Side-chain preferences of an antibody Fv modelled against an acylphosphatase

The starting design was an antibody Fv that could not be placed with confidence on its target, an acylphosphatase from Phycisphaerae. None of the binders described here was made or assayed, and all structures and binding effects were computed.

Target sequence: MSSGKVRRSTSFHGRVQGVGFRATVQSIARMHRVSGWVRNEADGSVRCIAEGIGTDLDAFHDAILVRMDAFVTSYRSSESEASDEYRAFVIRD

Starting design: VH: EVQLQQSGAELVRPGASVKLSCTASGFTLLIGAMHWVKQRPEQGLEWIGRIEFYDGSTEYDPSFQGKATITADTSSNTAYLELSSLTSEDTAVYYCTRKKIKQDGFRMYWGQGTSVTVSS VL: DIQMTQSPASLSASVGETVTITCRASGNIYNELAWYQQKQGKSPQLLVYNANTLADGVPSRFSGSGSGTQYSLKINSLQPEDFGSYYCQHYPGGGPWTFGGGTKLEVK

A model of the two together, with the target as the first chain:
């Protein structure tokens, strides 16, 4: 039972595709206790699904913004119950 | 609650240099960038440049290259704008400003401005 | 480099009128455009970003529109507090900021 784990879905908006965003997110994920994926969306946004403990997810999210602040104009996050289906953090197409 | 507090007005002679400061309260300067904007009397806004707090990198508008130097001290949450070889064209109000990304958007924070008067 | 051309440079209007200010970019700016209001002696205040999104606390009589290279700020039913200067701004991700030349909105 993964007590305390949360699933966070974040959509990042701005000039976020074609700027190394997904590679940066994956690189950051290696330094945090998170699993899931990051993908470019057809509407020009980048979607990130991450699972972990809330404080680890907060640190992960903050690290992304530290690196990519200049490219992001807004984000939207929502949380749900963790699926525990992810073993690593990967880039999806 | 988040504020950008700028240093006080400056009266300086032509040829001198001046260093303006902008201190953030309510969050750290480690996130994002600080921008500097010039406004001459009765004129529009001119972007001078920015500093990225993550790695200290800077970018300047070409017209301020060699005129302006932007630095930061993250331990004091302060960014600086240094102007060199002052002339009457440098008489202006100088603003610091930054973007803070939030859920569903962003906010802009502006300092109160620092008046610089260059007179002989 | 993207250049921003703002028009008109000045505008006289009465309370209750509707006015439109325009900003043209020298190339596509992908809606990375903001509008600011500046009262005399004060710092600029964000009104609109992403071309058509109102900033927090901005009255609904302000609206932004446009795409590509052509953008507009509309102020419906002017109030006395709306007189002042207005600026458009391009804020490209990872790039330099550029301001339009400004519009001074004066009471007729």

Binder residues carry H: for the heavy chain or L: for the light chain, and target residues have no prefix. Numbering is sequential along each chain and follows no antibody scheme.

The first trial made the edit H:Ile101Ala in CDR-H3, where the uncertain pose left the partners of the isoleucine unknown. The result was a probable large improvement in binding, and the variant became the current lead. The Fv now had a defined position, with the alanine resting against Val72 and Tyr75. Both side chains are nonpolar, so the particular shape of isoleucine may have been the obstacle.

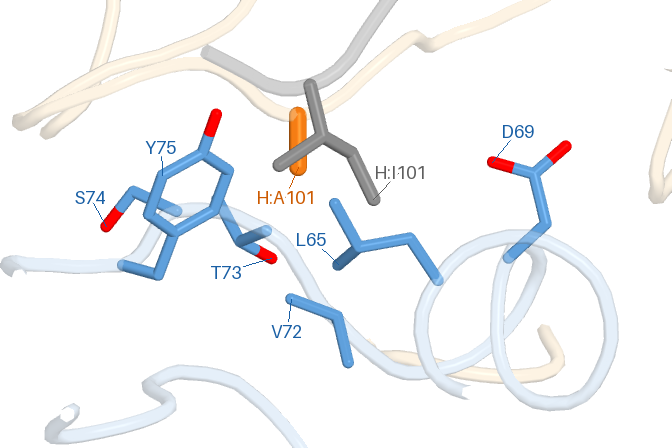
H:Ile101Ala, with the old side chain in gray, the new one in orange, and target residues including Val72 and Tyr75 in blue. Dashes in these pictures mark polar contacts in a single prediction; only those that persist from model to model count as bonds in the text.

In CDR-L3, L:Gly93Tyr replaced a glycine whose backbone was hydrogen bonded to Arg15. Predicted affinity fell sharply, and the edit was dropped. The variant could not be positioned reliably, perhaps because the loop had no room for a large aromatic ring.

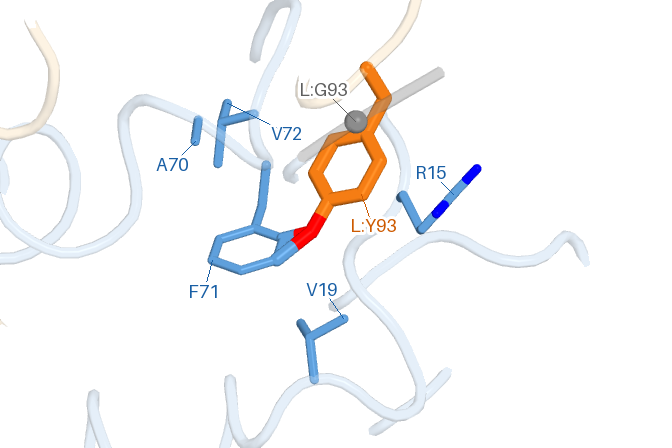
L:Gly93Tyr beside Arg15, Val19, Ala70, Phe71 and Val72.

H:Leu30Ile altered a CDR-H1 residue that only grazed Val66. It was expected to weaken binding greatly, so the current lead stood. The isoleucine grazed Val66 too, but H:Leu29 left Asp62, H:Ala33 left Ala70, and the backbone of H:Gly32 lost its hydrogen bond to Asp69. Moving the side-chain branch closer to the backbone may have disturbed the whole loop.

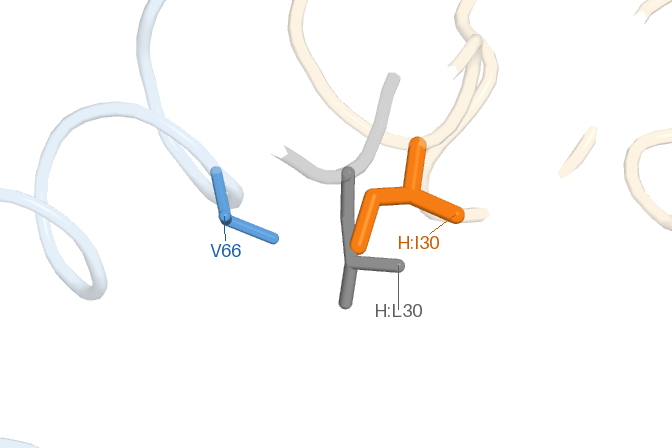
H:Leu30Ile beside Val66.

H:Tyr54Gln removed a CDR-H2 ring that lay against Arg67 and was hydrogen bonded to it. This was a probable severe impairment and was not kept. No dependable pose emerged. Glutamine can form hydrogen bonds, but it lacks the flat face that tyrosine offers an arginine, and that face may have been what mattered.

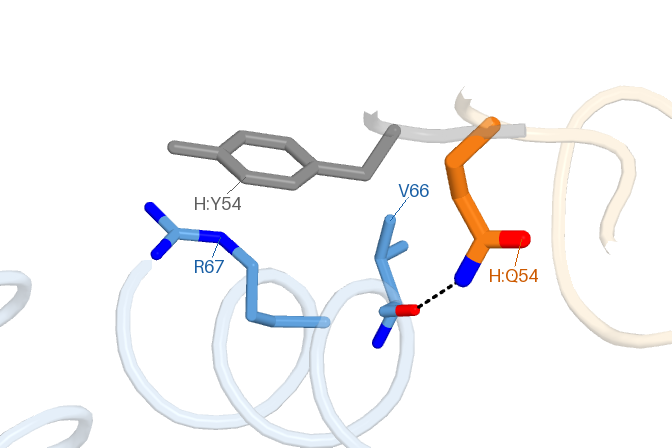
H:Tyr54Gln with Val66 and Arg67.

H:Gly105Tyr added a ring in CDR-H3, where glycine made only slight contact with Thr73 and Ser74. Predicted affinity went down, and the glycine stayed. The tyrosine engaged those residues no more closely. H:Tyr54 reached Val66, H:Gln103 reached Tyr75 and H:Lys99 bonded to the Asp69 backbone, but H:Leu29 left Asp62, and H:Gly32 and H:Ala33 lost their backbone bonds to Asp69. The added bulk apparently shifted the interface while contributing little itself.

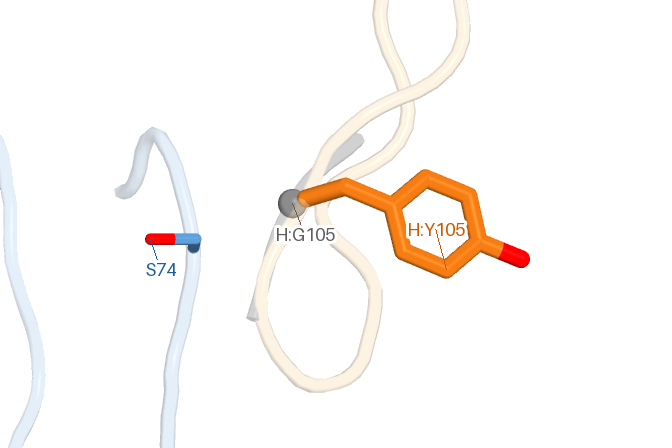
H:Gly105Tyr beside Ser74.

H:Thr28Asn changed a CDR-H1 residue that had no lasting contact with the target. The edit was expected to improve binding and was carried into the current lead. The asparagine also stayed clear of the target, while H:Leu30 replaced H:Leu29 against Asp62 and H:Tyr54 lost its hydrogen bond to Arg67. An effect on loop conformation was possible, but the contacts did not explain the gain.

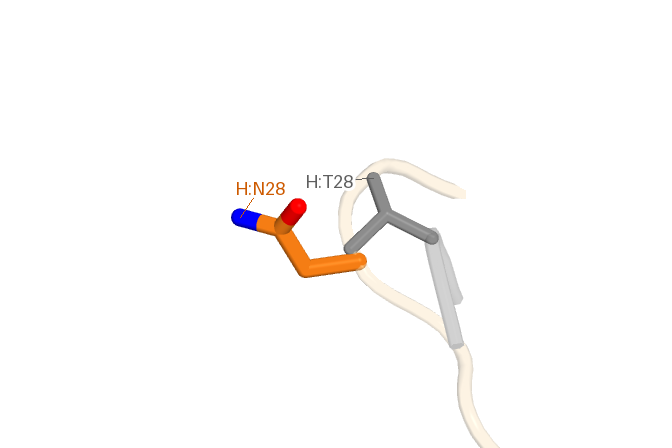
H:Thr28Asn, with no target residue near enough to be drawn.

H:Glu52Tyr replaced a CDR-H2 glutamate that brushed Arg67 and Ala70. It was a probable impairment, and the glutamate was retained. The tyrosine lay against Asp69 and hydrogen bonded to it, and H:Ile31 met Asp62, Leu65 and Val66. However, H:Leu30 left Asp62, and the backbones of H:Gly32 and H:Ala33 released Asp69. The ring may have competed with CDR-H1 for the aspartate without repaying the loss.

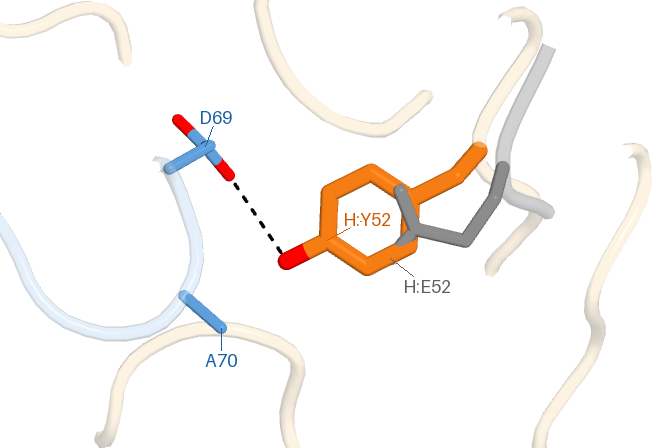
H:Glu52Tyr with Asp69 and Ala70, the old binder laid onto the new pose.

H:Asp55Asn neutralized a CDR-H2 residue with no consistent partner on the target. Predicted affinity declined, leaving the current lead unchanged. The asparagine found no partner either. H:Ile31 and H:Tyr54 gained contact with Val66, and H:Glu52 with Ala70, while H:Leu30 left Asp62 and Val66 and H:Gly32 lost its bond to Asp69. The effect seemed indirect, with no clear cause in these exchanges.

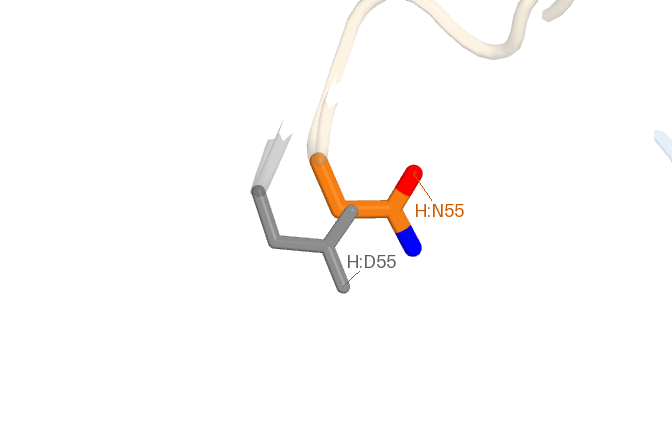
H:Asp55Asn, with no target residue close enough to appear.

H:Phe106Tyr added a hydroxyl to a CDR-H3 ring that rested on Thr73. It was expected to weaken binding markedly and was discarded. The ring still met Thr73, but H:Leu30 withdrew from Asp62 and Val66, and H:Gly32 from Asp69, as H:Ile31 and H:Tyr54 gained contacts on the target helix. The hydroxyl may have been costly to bury, although the contacts alone did not account for so large an effect.

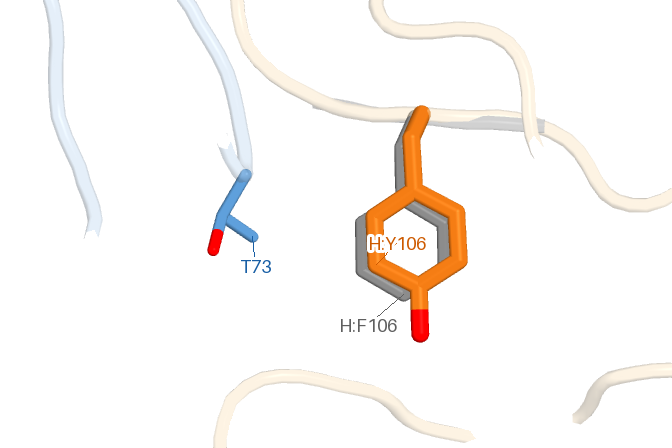
H:Phe106Tyr beside Thr73.

H:Ala101Tyr enlarged the alanine that sat against Val72, Ser74 and Tyr75. This was a probable improvement, and the variant became the current lead. The tyrosine spanned Leu65, Asp69, Val72 and Tyr75, with hydrogen bonds to Asp69 and the Val72 backbone. It plausibly suited this mixed patch by covering nonpolar surface while also satisfying polar groups. Meanwhile H:Ile31 settled on Asp62, Leu65 and Val66, H:Leu30 left Asp62, and H:Gly32 and H:Ala33 lost their backbone bonds to Asp69. The same rearrangement had accompanied H:Glu52Tyr, so it could not by itself determine the outcome.

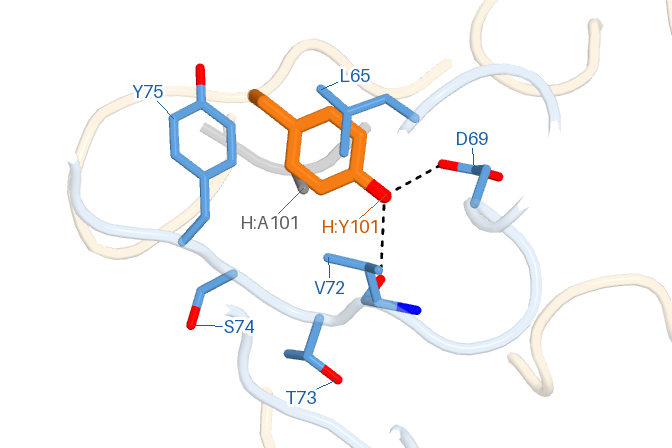
H:Ala101Tyr among Leu65, Asp69, Val72 and Tyr75.

H:Tyr101Val exchanged that ring, with its reach from Leu65 to Tyr75, for a small branched side chain. Predicted affinity went down, and the tyrosine was kept. Valine touched Val72, Ser74 and Tyr75, as alanine had, but missed Leu65 and Asp69 and formed no hydrogen bonds. H:Lys99 traded its salt bridge with Asp69 for a bond to that residue's backbone, and H:Asp104 left Arg76. Valine was probably too short to bridge the patch.

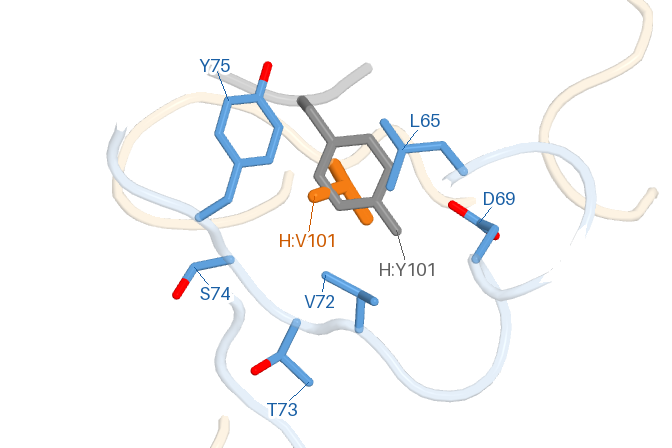
H:Tyr101Val with Leu65, Asp69, Val72, Ser74 and Tyr75.

H:Tyr101Ser retained a hydroxyl but removed the ring that covered Leu65, Asp69, Val72 and Tyr75. It was expected to weaken binding greatly and was not adopted. Serine still hydrogen bonded to Asp69 and the Val72 backbone, yet its only close packing was with Tyr75. Elsewhere, H:Ile31 left Asp62 and H:Asp104 left Arg76. Hydrogen bonds seemed to be worth little here without nonpolar contact around them.

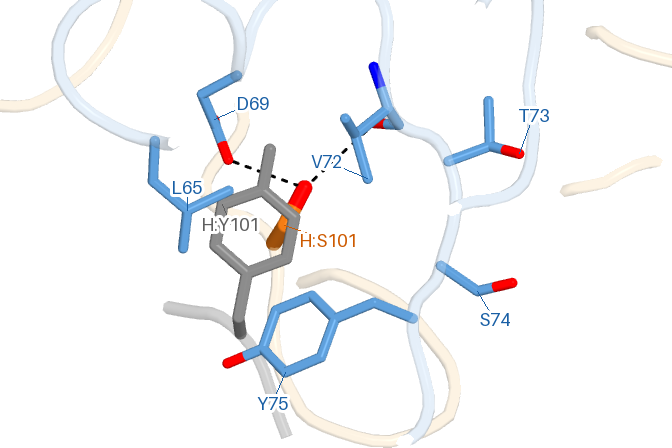
H:Tyr101Ser with Leu65, Asp69, Val72 and Tyr75.

H:Tyr101Lys placed a positive charge where the tyrosine bonded to Asp69 and Val72. The outcome was a probable large impairment, and the current lead held. Lysine formed a salt bridge with Asp69, bonded to the backbones of Asp69 and Val72, and lay along Val72, Thr73 and Tyr75, but it missed Leu65. H:Lys99 lost its own links to Asp69 and Val72, and the salt bridge between L:Glu32 and Arg15 broke. The new lysine appeared largely to have taken over its neighbour's partners.

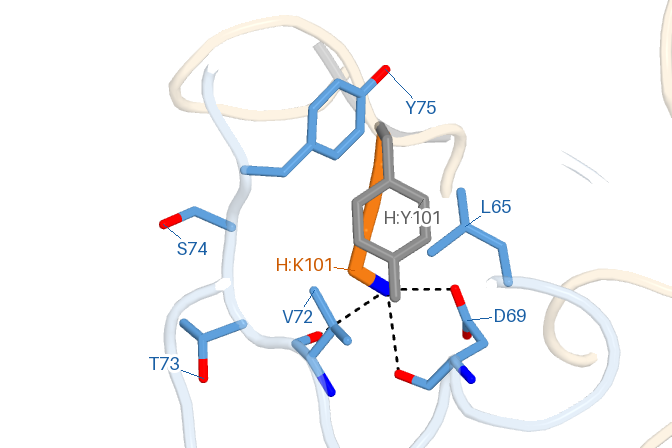
H:Tyr101Lys with Leu65, Asp69, Val72, Thr73 and Tyr75.

H:Tyr101Arg put a broader charged group in place of the ring between Leu65 and Tyr75. Predicted affinity dropped steeply, and the tyrosine again remained. Arginine paired with Asp69, bonded to the backbones of Asp69, Val72 and Thr73, and rested on Val72 and Tyr75. It too missed Leu65, and H:Lys99 lost its bond to Val72. As with lysine, the polar contacts probably failed to offset losing the ring and stripping water from a charge.

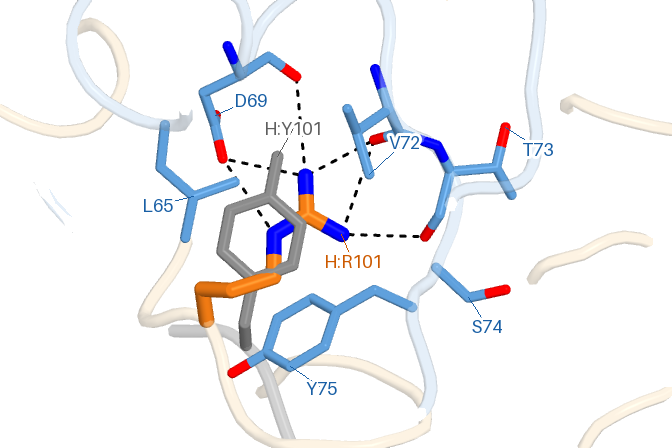
H:Tyr101Arg among Leu65, Asp69, Val72, Thr73 and Tyr75.

H:Gly32Arg introduced a long side chain in CDR-H1, where glycine lightly touched Asp69. It was expected to weaken binding severely and was set aside. The variant had no trustworthy pose, which suggested that crowding or lost backbone freedom outweighed any attraction to the aspartate.

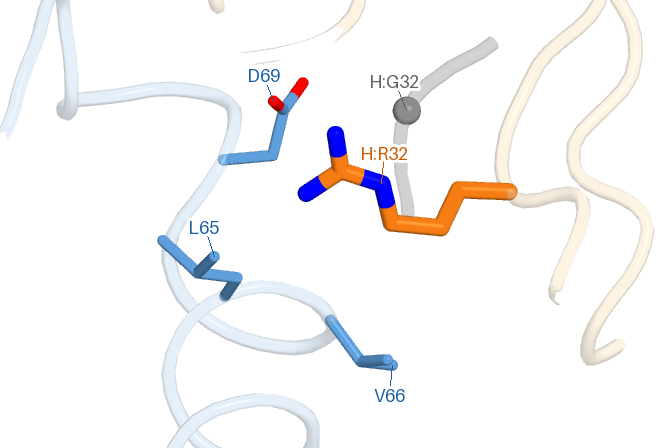
H:Gly32Arg with Leu65, Val66 and Asp69, the variant laid onto the earlier design's pose.

H:Gln103Trp replaced a CDR-H3 glutamine that lay against Arg76 and hydrogen bonded to the Ser77 backbone. This was a probable major impairment, so the glutamine stayed. The placement of the Fv became uncertain. A bulky, rigid indole may have been unable to fit along the target strand while preserving that bond.

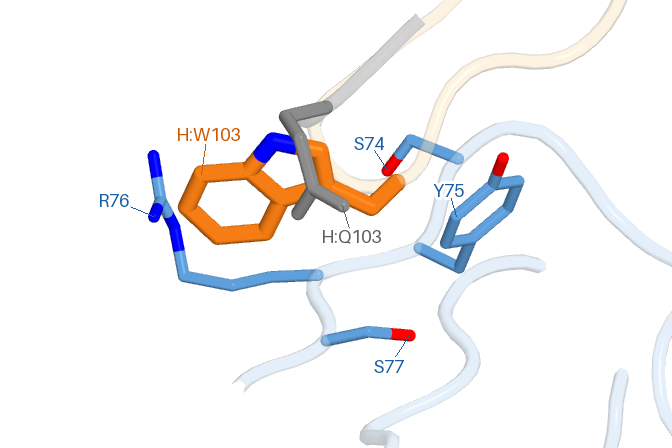
H:Gln103Trp with Ser74, Tyr75, Arg76 and Ser77, the variant laid onto the earlier design's pose.

H:Lys99Asn shortened and neutralized a CDR-H3 residue that formed a salt bridge with Asp69 and bonded to the Val72 backbone. Predicted affinity fell far below that of the current lead, and the edit was dropped. No reliable complex was obtained. Asparagine probably lacked the reach and charge needed to hold this target loop.

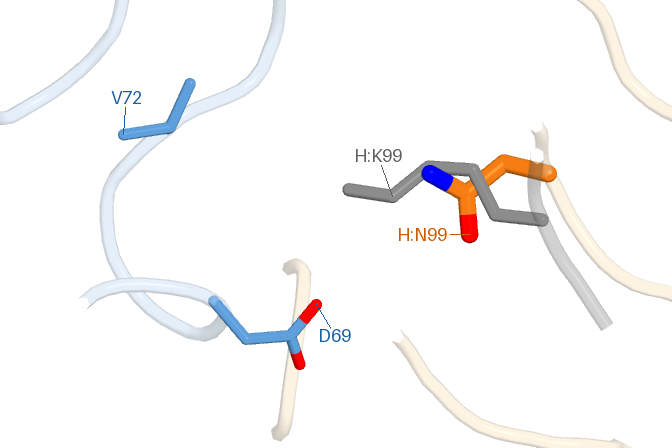
H:Lys99Asn beside Asp69 and Val72.

L:Gly93Pro changed the CDR-L3 glycine, which in the current lead only skimmed Arg15 and Ala70. The edit was expected to improve binding and was carried forward. Proline nestled against Arg15, Phe71 and Val72. H:Ala33 regained its backbone bond to Asp69, H:Tyr54 regained its bond to Arg67, and H:Glu52 met Asp69, although H:Lys99 lost its salt bridge. The compact ring plausibly filled a space too small for tyrosine, and it may also have stiffened the loop.

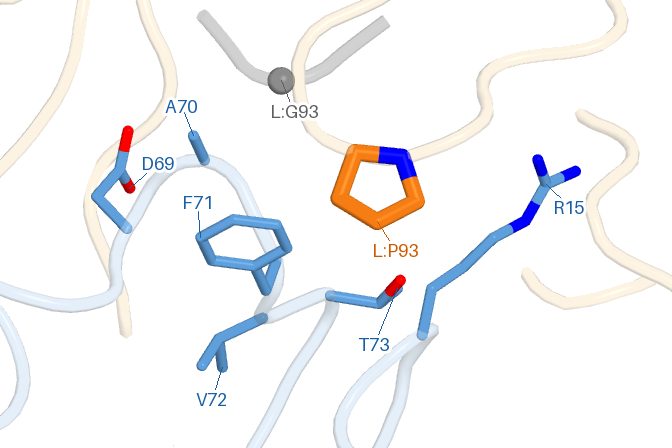
L:Gly93Pro with Arg15, Ala70, Phe71 and Val72.

That variant was the best design overall. It differed from the start by H:Thr28Asn, H:Ile101Tyr (by way of alanine) and L:Gly93Pro, and it was predicted to bind far better, through a confidently modelled interface.

Final design: VH: EVQLQQSGAELVRPGASVKLSCTASGFNLLIGAMHWVKQRPEQGLEWIGRIEFYDGSTEYDPSFQGKATITADTSSNTAYLELSSLTSEDTAVYYCTRKKYKQDGFRMYWGQGTSVTVSS VL: DIQMTQSPASLSASVGETVTITCRASGNIYNELAWYQQKQGKSPQLLVYNANTLADGVPSRFSGSGSGTQYSLKINSLQPEDFGSYYCQHYPPGGPWTFGGGTKLEVK

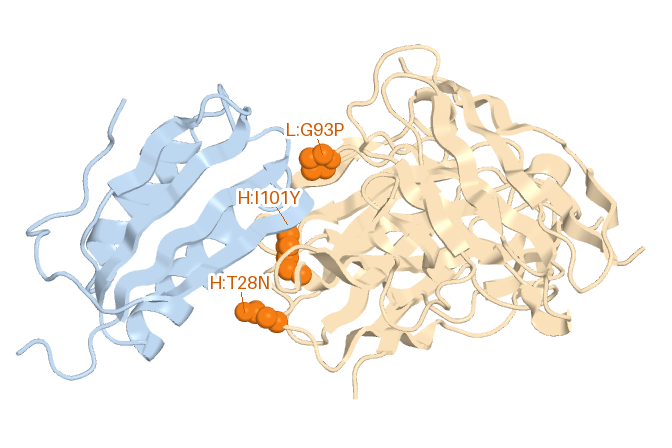
The final complex, with the target in pale blue, the binder in pale orange, and the side chains that differ from the start as orange spheres.

Taken together, the predictions favored a binder that held the target loop from Asp69 to Val72 along with the helix and strand on either side. At the centre they favored tyrosine at H:101, which covered Leu65, Val72 and Tyr75 while hydrogen bonding to Asp69, supported by the long H:Lys99 reaching the backbones of Val72 and Thr73. The helix was met by the aliphatic H:Leu30 and H:Ile31 around Val66 and the aromatic H:Tyr54 on Arg67. The strand was met by the plain phenyl ring of H:Phe106 on Thr73, the slender polar H:Gln103 at Arg76 and Ser77, and a backbone bond between H:Asp104 and Tyr75. In the light chain, a compact proline at L:93 was preferred against Arg15, Phe71 and Val72, with the acidic L:Glu32 paired to Arg15 and the L:Gly94 backbone bonded to Ala70. Away from direct contact, asparagine at H:28 and aspartate at H:55 were favored for reasons that remained unclear.

The predictions disfavored large side chains in place of glycine at H:32, H:105 and L:93, aromatic rings at H:52 and H:103, and small polar, branched or positively charged residues at H:101. They also argued against assuming that conservative edits such as H:Leu30Ile and H:Phe106Tyr were harmless, or that a new hydrogen bond or salt bridge would help when it cost existing packing or took a neighbour's partner.